# Substitutions in a minibinder against a bacterial HEAT repeat domain-containing protein

Target sequence: MGPFKDGWDEAKVEAVIARGDPDELLYVPIVVSLEPPDCTWSFAICKALATHADWRVRANAILGFGHLSRMCGDLERDIAPLIEAALDDAQWDVRASANDAAHDINHFLGWNLRTLD

Starting binder sequence: DVDEKLERLIEDAEKFADSIDDDDDDIDADIAEFEKRLDNLKDFRDEHLPPNSPKSRYLKIYKYIFKSKLKNLKWRRRIKKKRQ

Predicted structure:
């Protein structure tokens, strides 16, 4: 079971991040990107988690960039190398999530990222 | 008890999702099971949980994570067919 069963706010998210447990962390990018309370804060969290050693965490962080392109209408270009790396990730789930995020970012922001269709 | 049923439903879905790996021999059957379980999660939320309650919001997040694994599995099936 995840860490947010009784609800969440920004303080609870920060506490989960501080604990560092991948079984909890995998929920964080989804929570903060679906309805971002602050686009800058949510983006920084997804960016920090996009290179996590646990593939579930980084896959969800990469999906978070796709959500934020839609919800926020802008992203910093410095995550383009992160998407590029995720498209070549050893885990097929990460590659699939990167393809989905690249399509979202291309659609909403026009970045022309590589895709794996 | 609603809380106990929710915990079991999520635990069973987690166990199923964790059983799927790179050498999945029957990807069509696994996709069908994912879809069935996704419907069960949706029905449980609608039937038993007040809208915007903490448990309803939590199940929404888990359902999204579960659905993203299904989406990835469908992508994997599509890529396999193209390579054939």
């Amino acid at each position: 079971m995840g860490p947010f069963k009784d609800g969440w706010d920004e303080a609870k998210v920060e506490a989960v991040i501080a604990r560092g447990d991948p079984d909890e962390l995998l929920y964080v990018p989804i929570v903060v990107s679906l309805e971002p309370p602050d686009c800058t804060w949510s983006f920084a969290i997804c960016k920090a988690l996009a290179t996590h050693a646990d593939w579930r965490v980084r896959a969800n962080a990469i999906l978070g960039f796709g959500h934020l392109s839609r919800m926020c209408g802008d992203l910093e270009r410095d995550i383009a190398p992160l998407i590029e790396a995720a498209l070549d990730d050893a885990q097929w789930d990460v590659r699939a999530s990167a393809n989905d995020a690249a399509h979202d970012i291309n659609h909403f922001l026009g970045w022309n990222l590589r895709t794996l269709d | 008890d609603v809380d106990e049923k929710l915990e079991r439903l999520i635990e069973d879905a987690e166990k199923f999702a964790d059983s799927i790996d790179d050498d999945d021999d029957d990807i069509d059957a696994d996709i069908a099971e994912f879809e069935k379980r996704l419907d069960n999660l949706k029905d449980f939320r609608d039937e038993h949980l007040p809208p915007n309650s903490p448990k309803s919001r939590y199940l929404k997040i888990y359902k999204y994570i579960f659905k993203s694994k299904l989406k990835n599995l469908k992508w994997r099936r599509r890529i396999k067919k193209k390579r054939q």

The site on the target, a bacterial HEAT repeat domain-containing protein, ran from an N-terminal loop (Met1 to Trp8), across a hydrophobic helical patch (Tyr27, Ile30, Val31, Leu34), to the region around Trp92, Ala96 and Asp100. The 84-residue binder lay along it mainly through helix 3, with additional contacts from helix 1 and a loop.

All structures and binding effects described here were computed, and none was measured. Each variant was made from, and compared with, the best design at that point, called the template.

## E14D, K60A and N72D

With E14D, K60A and N72D, predicted binding was much weaker, and no reliable binding pose emerged. In the template, binder Glu14 had only grazed the target, Lys60 had formed a salt bridge with target Glu35, and Asn72 had hydrogen-bonded to target Ser97 and the Asp93 backbone. An aspartate beside target Asp93 may have been repelled, but the three effects could not be separated.

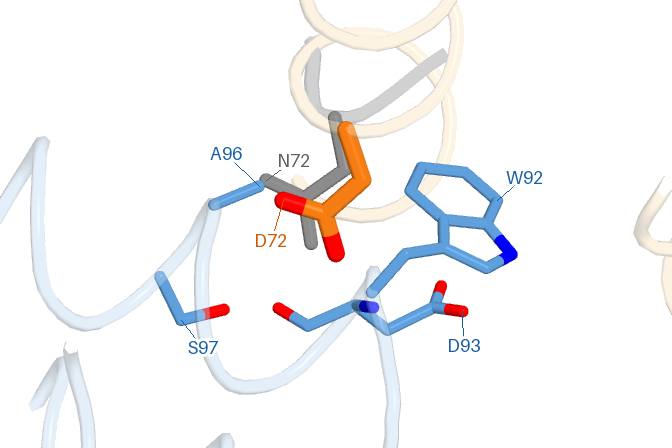
N72D laid onto the template's pose near target Trp92, Asp93, Ala96 and Ser97, with the old side chain gray, the new one orange and target residues blue. Dashes in these pictures mark polar contacts in a single prediction; the text counts only contacts that most of the models share.

## Y64D

Y64D scored below the template in the prediction. Binder Tyr64, on helix 3, had packed against target Ile30, Leu34 and His67 and hydrogen-bonded to His67. Aspartate kept the hydrogen bond and touched both aliphatic residues, but no longer packed on the histidine. Placing a charge against this hydrophobic patch probably carried a desolvation cost.

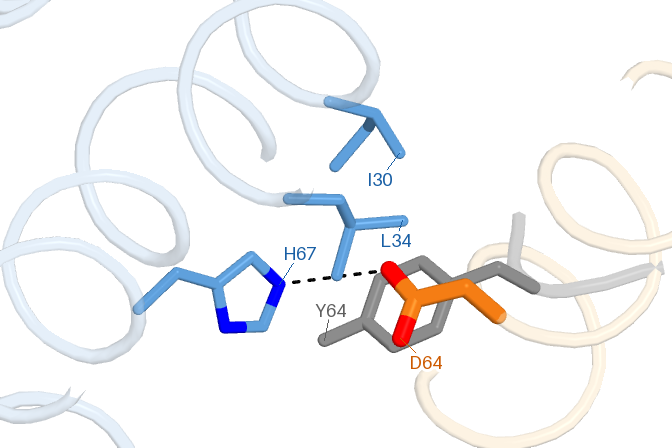
Y64D with target Ile30, Leu34 and His67.

## L73F

The predicted effect of L73F was strongly negative. Binder Leu73, on helix 3, had scarcely reached target Trp92, whereas phenylalanine packed against it. Farther away, binder Tyr58 lost its packing on target Gly2 and Tyr27, and binder Lys55 came close to the like charge of target Lys5. The larger ring may have shifted the whole helix.

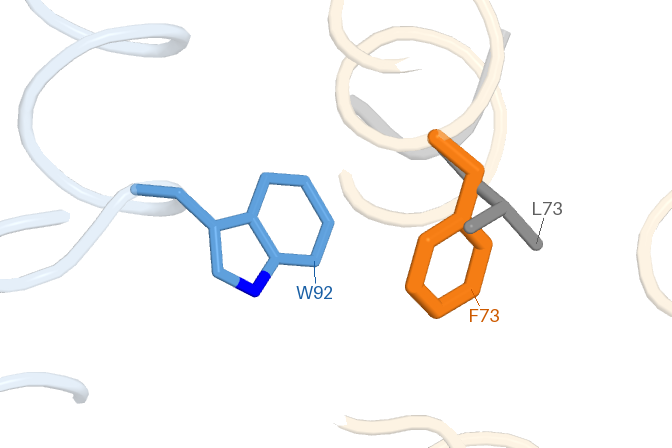
L73F beside target Trp92.

## E14Q

E14Q weakened the modelled interaction. Binder Glu14, on helix 1, had lain at the fringe of target Met1 and Tyr27, and glutamine made no lasting contact. Binder Ile10 also left target Met1, and Tyr58 lost part of its packing. The slight contacts of position 14 itself did not explain the loss.

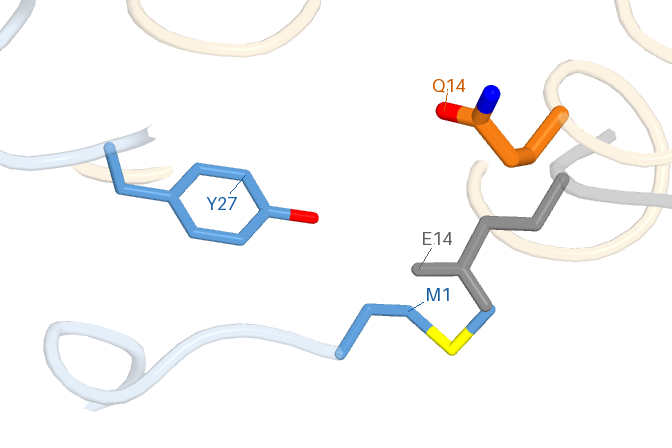
E14Q near target Met1 and Tyr27.

## R57I, I65V and R76G

Combining R57I, I65V and R76G put the variant far behind in the prediction, without a credible pose. All three sat on helix 3, where Arg57 had rested on target Trp8, Ile65 on target Leu26, Tyr27 and Ile30, and Arg76 on target Trp92. Each replacement was shorter, and glycine also tends to destabilize helices, so support may have failed at several points.

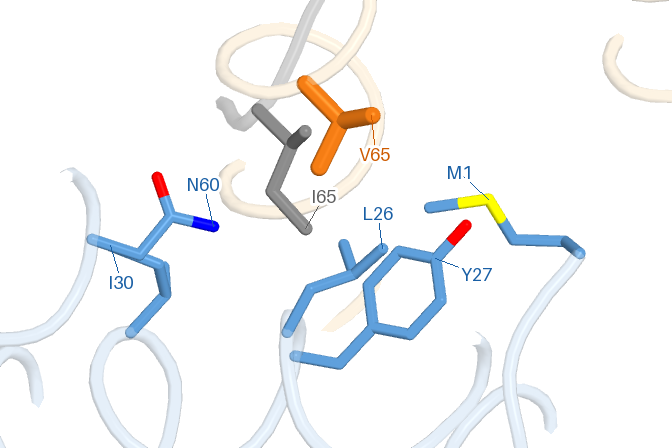
I65V with target Leu26, Tyr27 and Ile30.

## P54F, K55Q and L73A

For P54F, K55Q and L73A together, predicted binding was again much weaker, and the binder could not be placed with confidence. Near the start of helix 3, Pro54 had packed on target Asp6 and Lys55 had formed a salt bridge with it, while Leu73 had been peripheral. Glutamine could not supply the charge pairing, although its share of the loss was unknown.

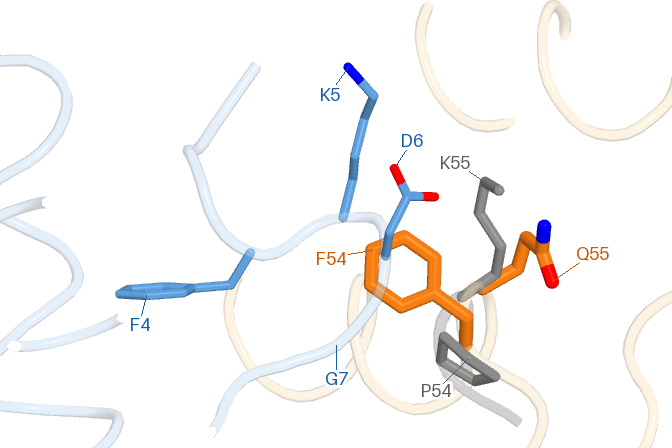
P54F and K55Q laid onto the template's pose near target Phe4, Lys5, Asp6 and Gly7.

## D22L

D22L came out behind in the prediction. Binder Asp22, in a loop, had hydrogen-bonded to target Trp92, and leucine packed on the ring instead. Binder Pro54 and Tyr58 lost packing at the other end of the site. A bulky hydrophobic residue may have suited this loop poorly, even with an aromatic partner within reach.

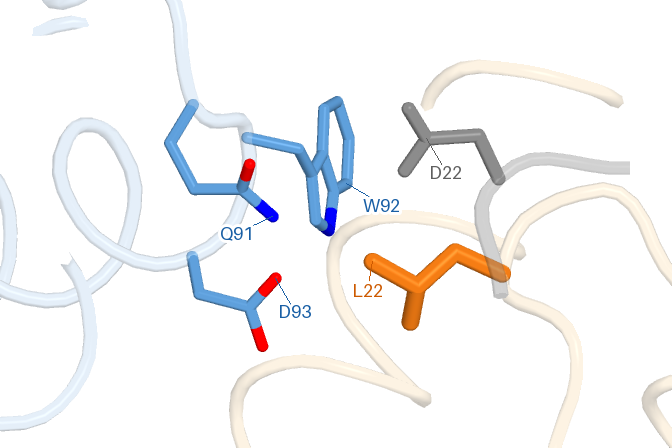
D22L near target Gln91, Trp92 and Asp93.

## E14V, K60A and R76E

The predicted effect of E14V, K60A and R76E was negative. Binder Val14 and Ala60 had no persistent target contacts, so the salt bridge to target Glu35 was gone. Glu76 still packed on target Trp92, as arginine had, but brought negative charge toward an already acidic target. New salt bridges from binder Glu7 to target Lys5 and binder Lys69 to target Asp93 evidently did not compensate.

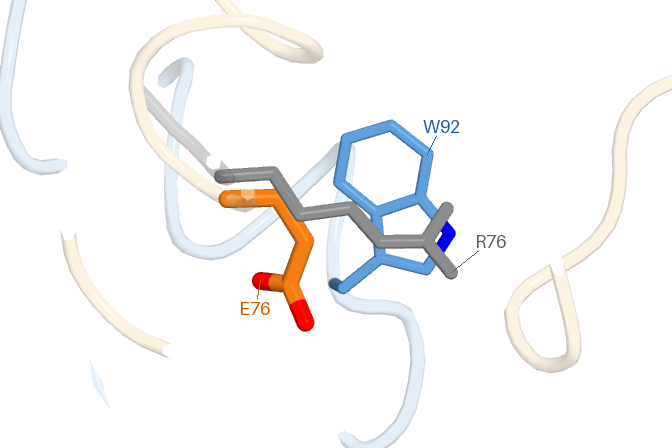
R76E beside target Trp92.

## Y58W, K71R and R76M

With Y58W, K71R and R76M, all on helix 3, the modelled interaction became much stronger. Binder Tyr58 had packed on target Met1, Gly2, Phe4, Lys5 and Tyr27 and hydrogen-bonded to the Gly2 backbone. Tryptophan concentrated its packing on Met1, Phe4 and Lys5 and bonded to the Met1 backbone, while binder Leu6 also reached Met1. Binder Arg71 preserved the salt bridge to target Asp100, and Met76 preserved the packing on target Trp92, whose hydrogen bond passed from binder Asp22 to Asp21.

The broad indole may have held the target's loop better, and methionine offered Trp92 a flexible, uncharged partner. No substitution could be credited individually, and all three were carried into the new template.

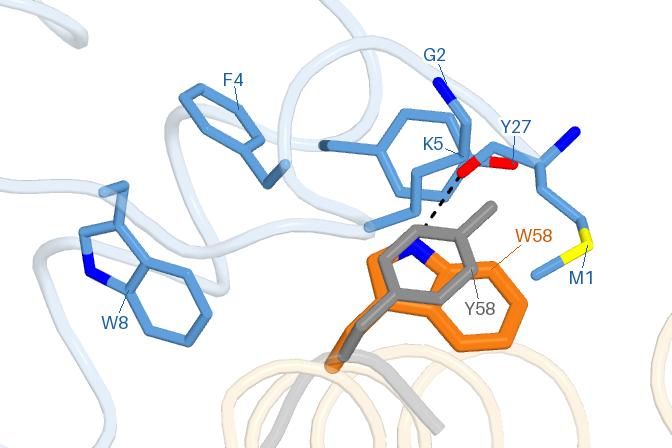
Y58W with target Met1, Gly2, Phe4, Lys5 and Tyr27.

## D22S, Y64R and I65V

D22S, Y64R and I65V scored far below the new template in the prediction. Binder Ser22 packed on target Trp92 much as aspartate now did. Arg64, however, kept only target Leu34 from the tyrosine's partners and approached the positive charge of target Arg70. Binder Val65 retained target Ile30 but lost Tyr27. Thinner coverage of the hydrophobic patch and charge repulsion were both plausible causes.

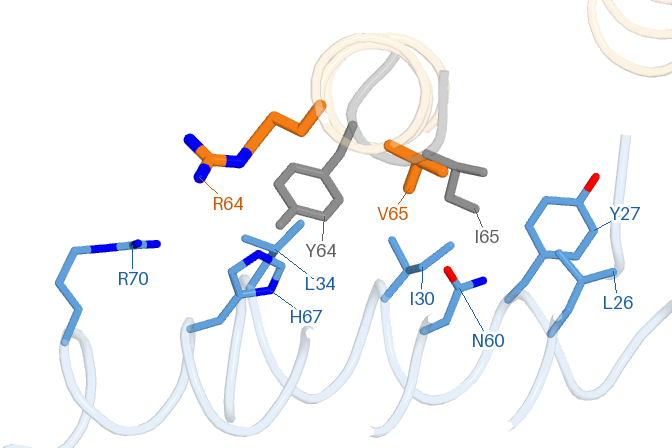
Y64R and I65V near target Tyr27, Ile30, Leu34, His67 and Arg70.

## D21Y, K55W and R57Y

Predicted binding was far weaker with D21Y, K55W and R57Y. Binder Tyr21 gave up the loop's hydrogen bond to target Trp92, and Trp55 exchanged the salt bridge with target Asp6 for packing on Met1 and Lys5. Binder Tyr57 gained a hydrogen bond to target Trp8, but Trp58 lost its bond to the Met1 backbone. The added rings may have crowded the target's N-terminal loop.

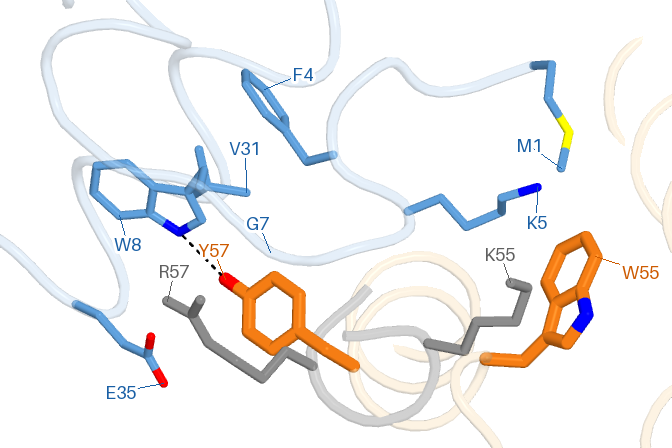
R57Y and K55W near target Met1, Lys5, Gly7 and Trp8.

## E14H, K60Y and L73Y

E14H, K60Y and L73Y together had a large negative predicted effect. Neither binder His14 nor Tyr60 held a stable target contact, and binder Arg57 took over the salt bridge to target Glu35. Binder Tyr73 packed on target Trp92, while Leu6 and Glu7 lost target Met1. This echoed L73F, where an added ring contact accompanied distant losses, though the other substitutions could have contributed.

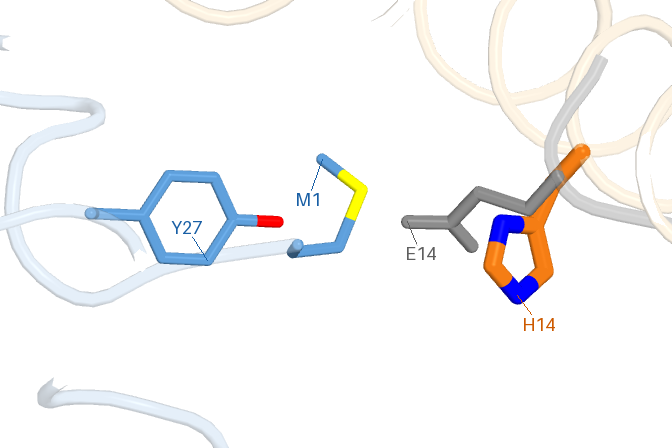
E14H near target Met1 and Tyr27.

## W75L

W75L came out ahead in the prediction. Binder Trp75, late in helix 3, had packed on target Ala96 and Leu116. Leucine kept Ala96, gave up Leu116, and reached Trp92, Asn99 and Asp117. Binder Ile79 gained packing on target Trp92, and binder Asn72 formed hydrogen bonds to Trp92 and Asp93, while binder Asp21, Asp22 and Lys69 lost their hold on Trp92. The smaller side chain probably let this end of the helix settle closer, and W75L joined the template.

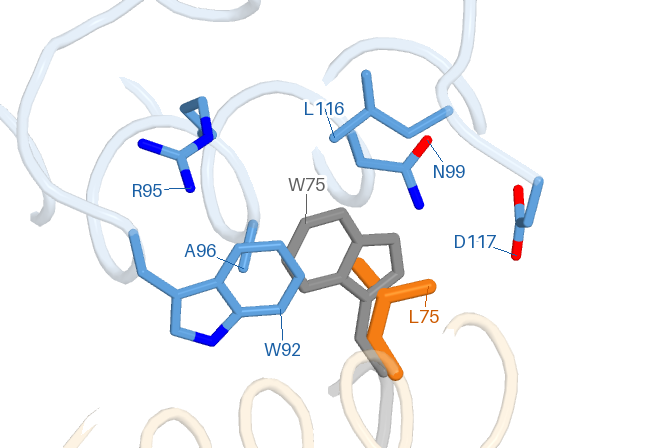
W75L among target Trp92, Ala96, Asn99, Leu116 and Asp117.

## Y64T, I65M and N72R

Y64T, I65M and N72R left predicted binding about unchanged. Binder Thr64 packed on target Ile30 and Leu34 but lost His67, and Met65 added target Leu26 to the isoleucine's partners, Tyr27 and Ile30. Binder Arg72 replaced the asparagine's hydrogen bonds with a salt bridge to target Asp93. Gains and losses may have balanced, and the template was retained.

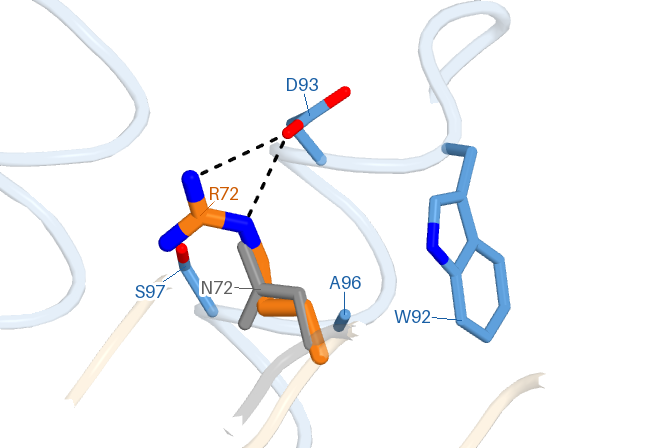
N72R, within the triple variant, near target Trp92, Asp93, Ala96 and Ser97.

## D22G

D22G scored level with the template in the prediction and was not adopted. By now binder Asp22 made only glancing contact with target Trp92, as did glycine. Nearby Ile20 engaged that tryptophan, while binder Lys60 lost its salt bridge to target Glu35. The side chain at position 22 appeared dispensable in this template.

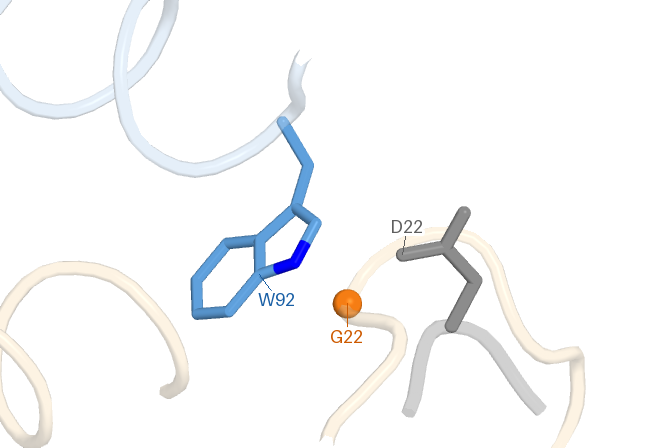
D22G near target Trp92.

## N72R

On its own, N72R had an essentially neutral predicted effect and was not carried forward. Binder Arg72 kept the packing on target Ala96 and traded hydrogen bonds to Trp92 and Asp93 for a salt bridge with Asp93 and a hydrogen bond to Ser97. The two polar arrangements seemed interchangeable, which suggested that Y64T and I65M had also been roughly neutral as a pair.

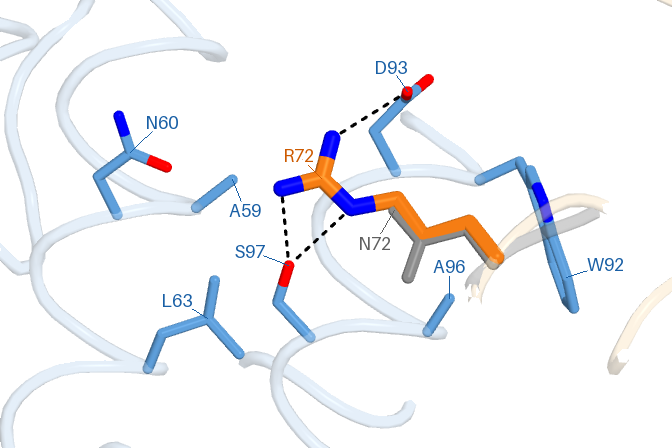
N72R alone, with target Trp92, Asp93, Ala96 and Ser97.

## K55Y, R57Y and Y64M

The modelled interaction grew weaker with K55Y, R57Y and Y64M. Binder Tyr55 packed on target Lys5 in place of the salt bridge to Asp6, and Tyr57 added a hydrogen bond to target Trp8. Binder Met64 kept target Leu34 but lost Ile30 and His67, while binder Leu6 and Ile10 left target Met1. Any of these losses could have outweighed the new contacts.

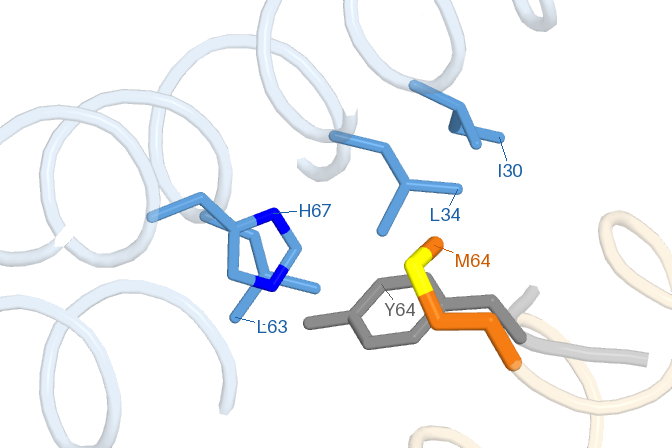
Y64M near target Ile30, Leu34, Leu63 and His67.

## Final design

The best design carried Y58W, K71R, W75L and R76M. Its predicted binding was much stronger than that of the starting design, and its interface was modelled with confidence.

Final binder sequence: DVDEKLERLIEDAEKFADSIDDDDDDIDADIAEFEKRLDNLKDFRDEHLPPNSPKSRWLKIYKYIFKSKLRNLKLMRRIKKKRQ

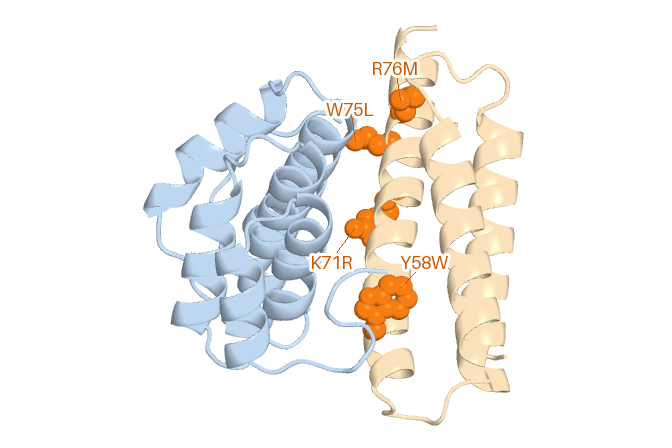
The final complex, with the target pale blue, the binder pale orange and the side chains that differ from the start as orange spheres.

## What the predictions favored

The predictions favored a long helix with nonpolar contacts at three places. At the target's N-terminal loop, binder Trp58 packed on Met1, Phe4 and Lys5, with binder Leu6, Glu7 and Ile10 also covering Met1. In the middle, binder Ile61, Tyr64 and Ile65 covered the patch around target Ile30. Uncharged side chains that reached Ile30 appeared to suit position 64, and threonine there was tolerated together with Met65. At the far end, binder Leu75, Met76 and Ile79 gathered around target Trp92, with leucine preferred to tryptophan at 75.

Basic binder residues met the target's acids: Lys55 paired with Asp6, Lys60 with Glu35, Arg71 with Asp100, and Arg78 with Asp117. The Lys60 bridge could lapse without a net predicted cost, and position 72 accepted asparagine or arginine beside target Asp93.

The predictions disfavored aspartate at binder position 64, phenylalanine at 73, leucine at 22 and glutamine at 14. Variants containing Arg64, Tyr73, Asp72 or Val65, or replacing Lys55 or Arg57, also fell behind, but always alongside other substitutions. Added bulk at the edge of the interface repeatedly made a local contact while the design as a whole lost predicted binding.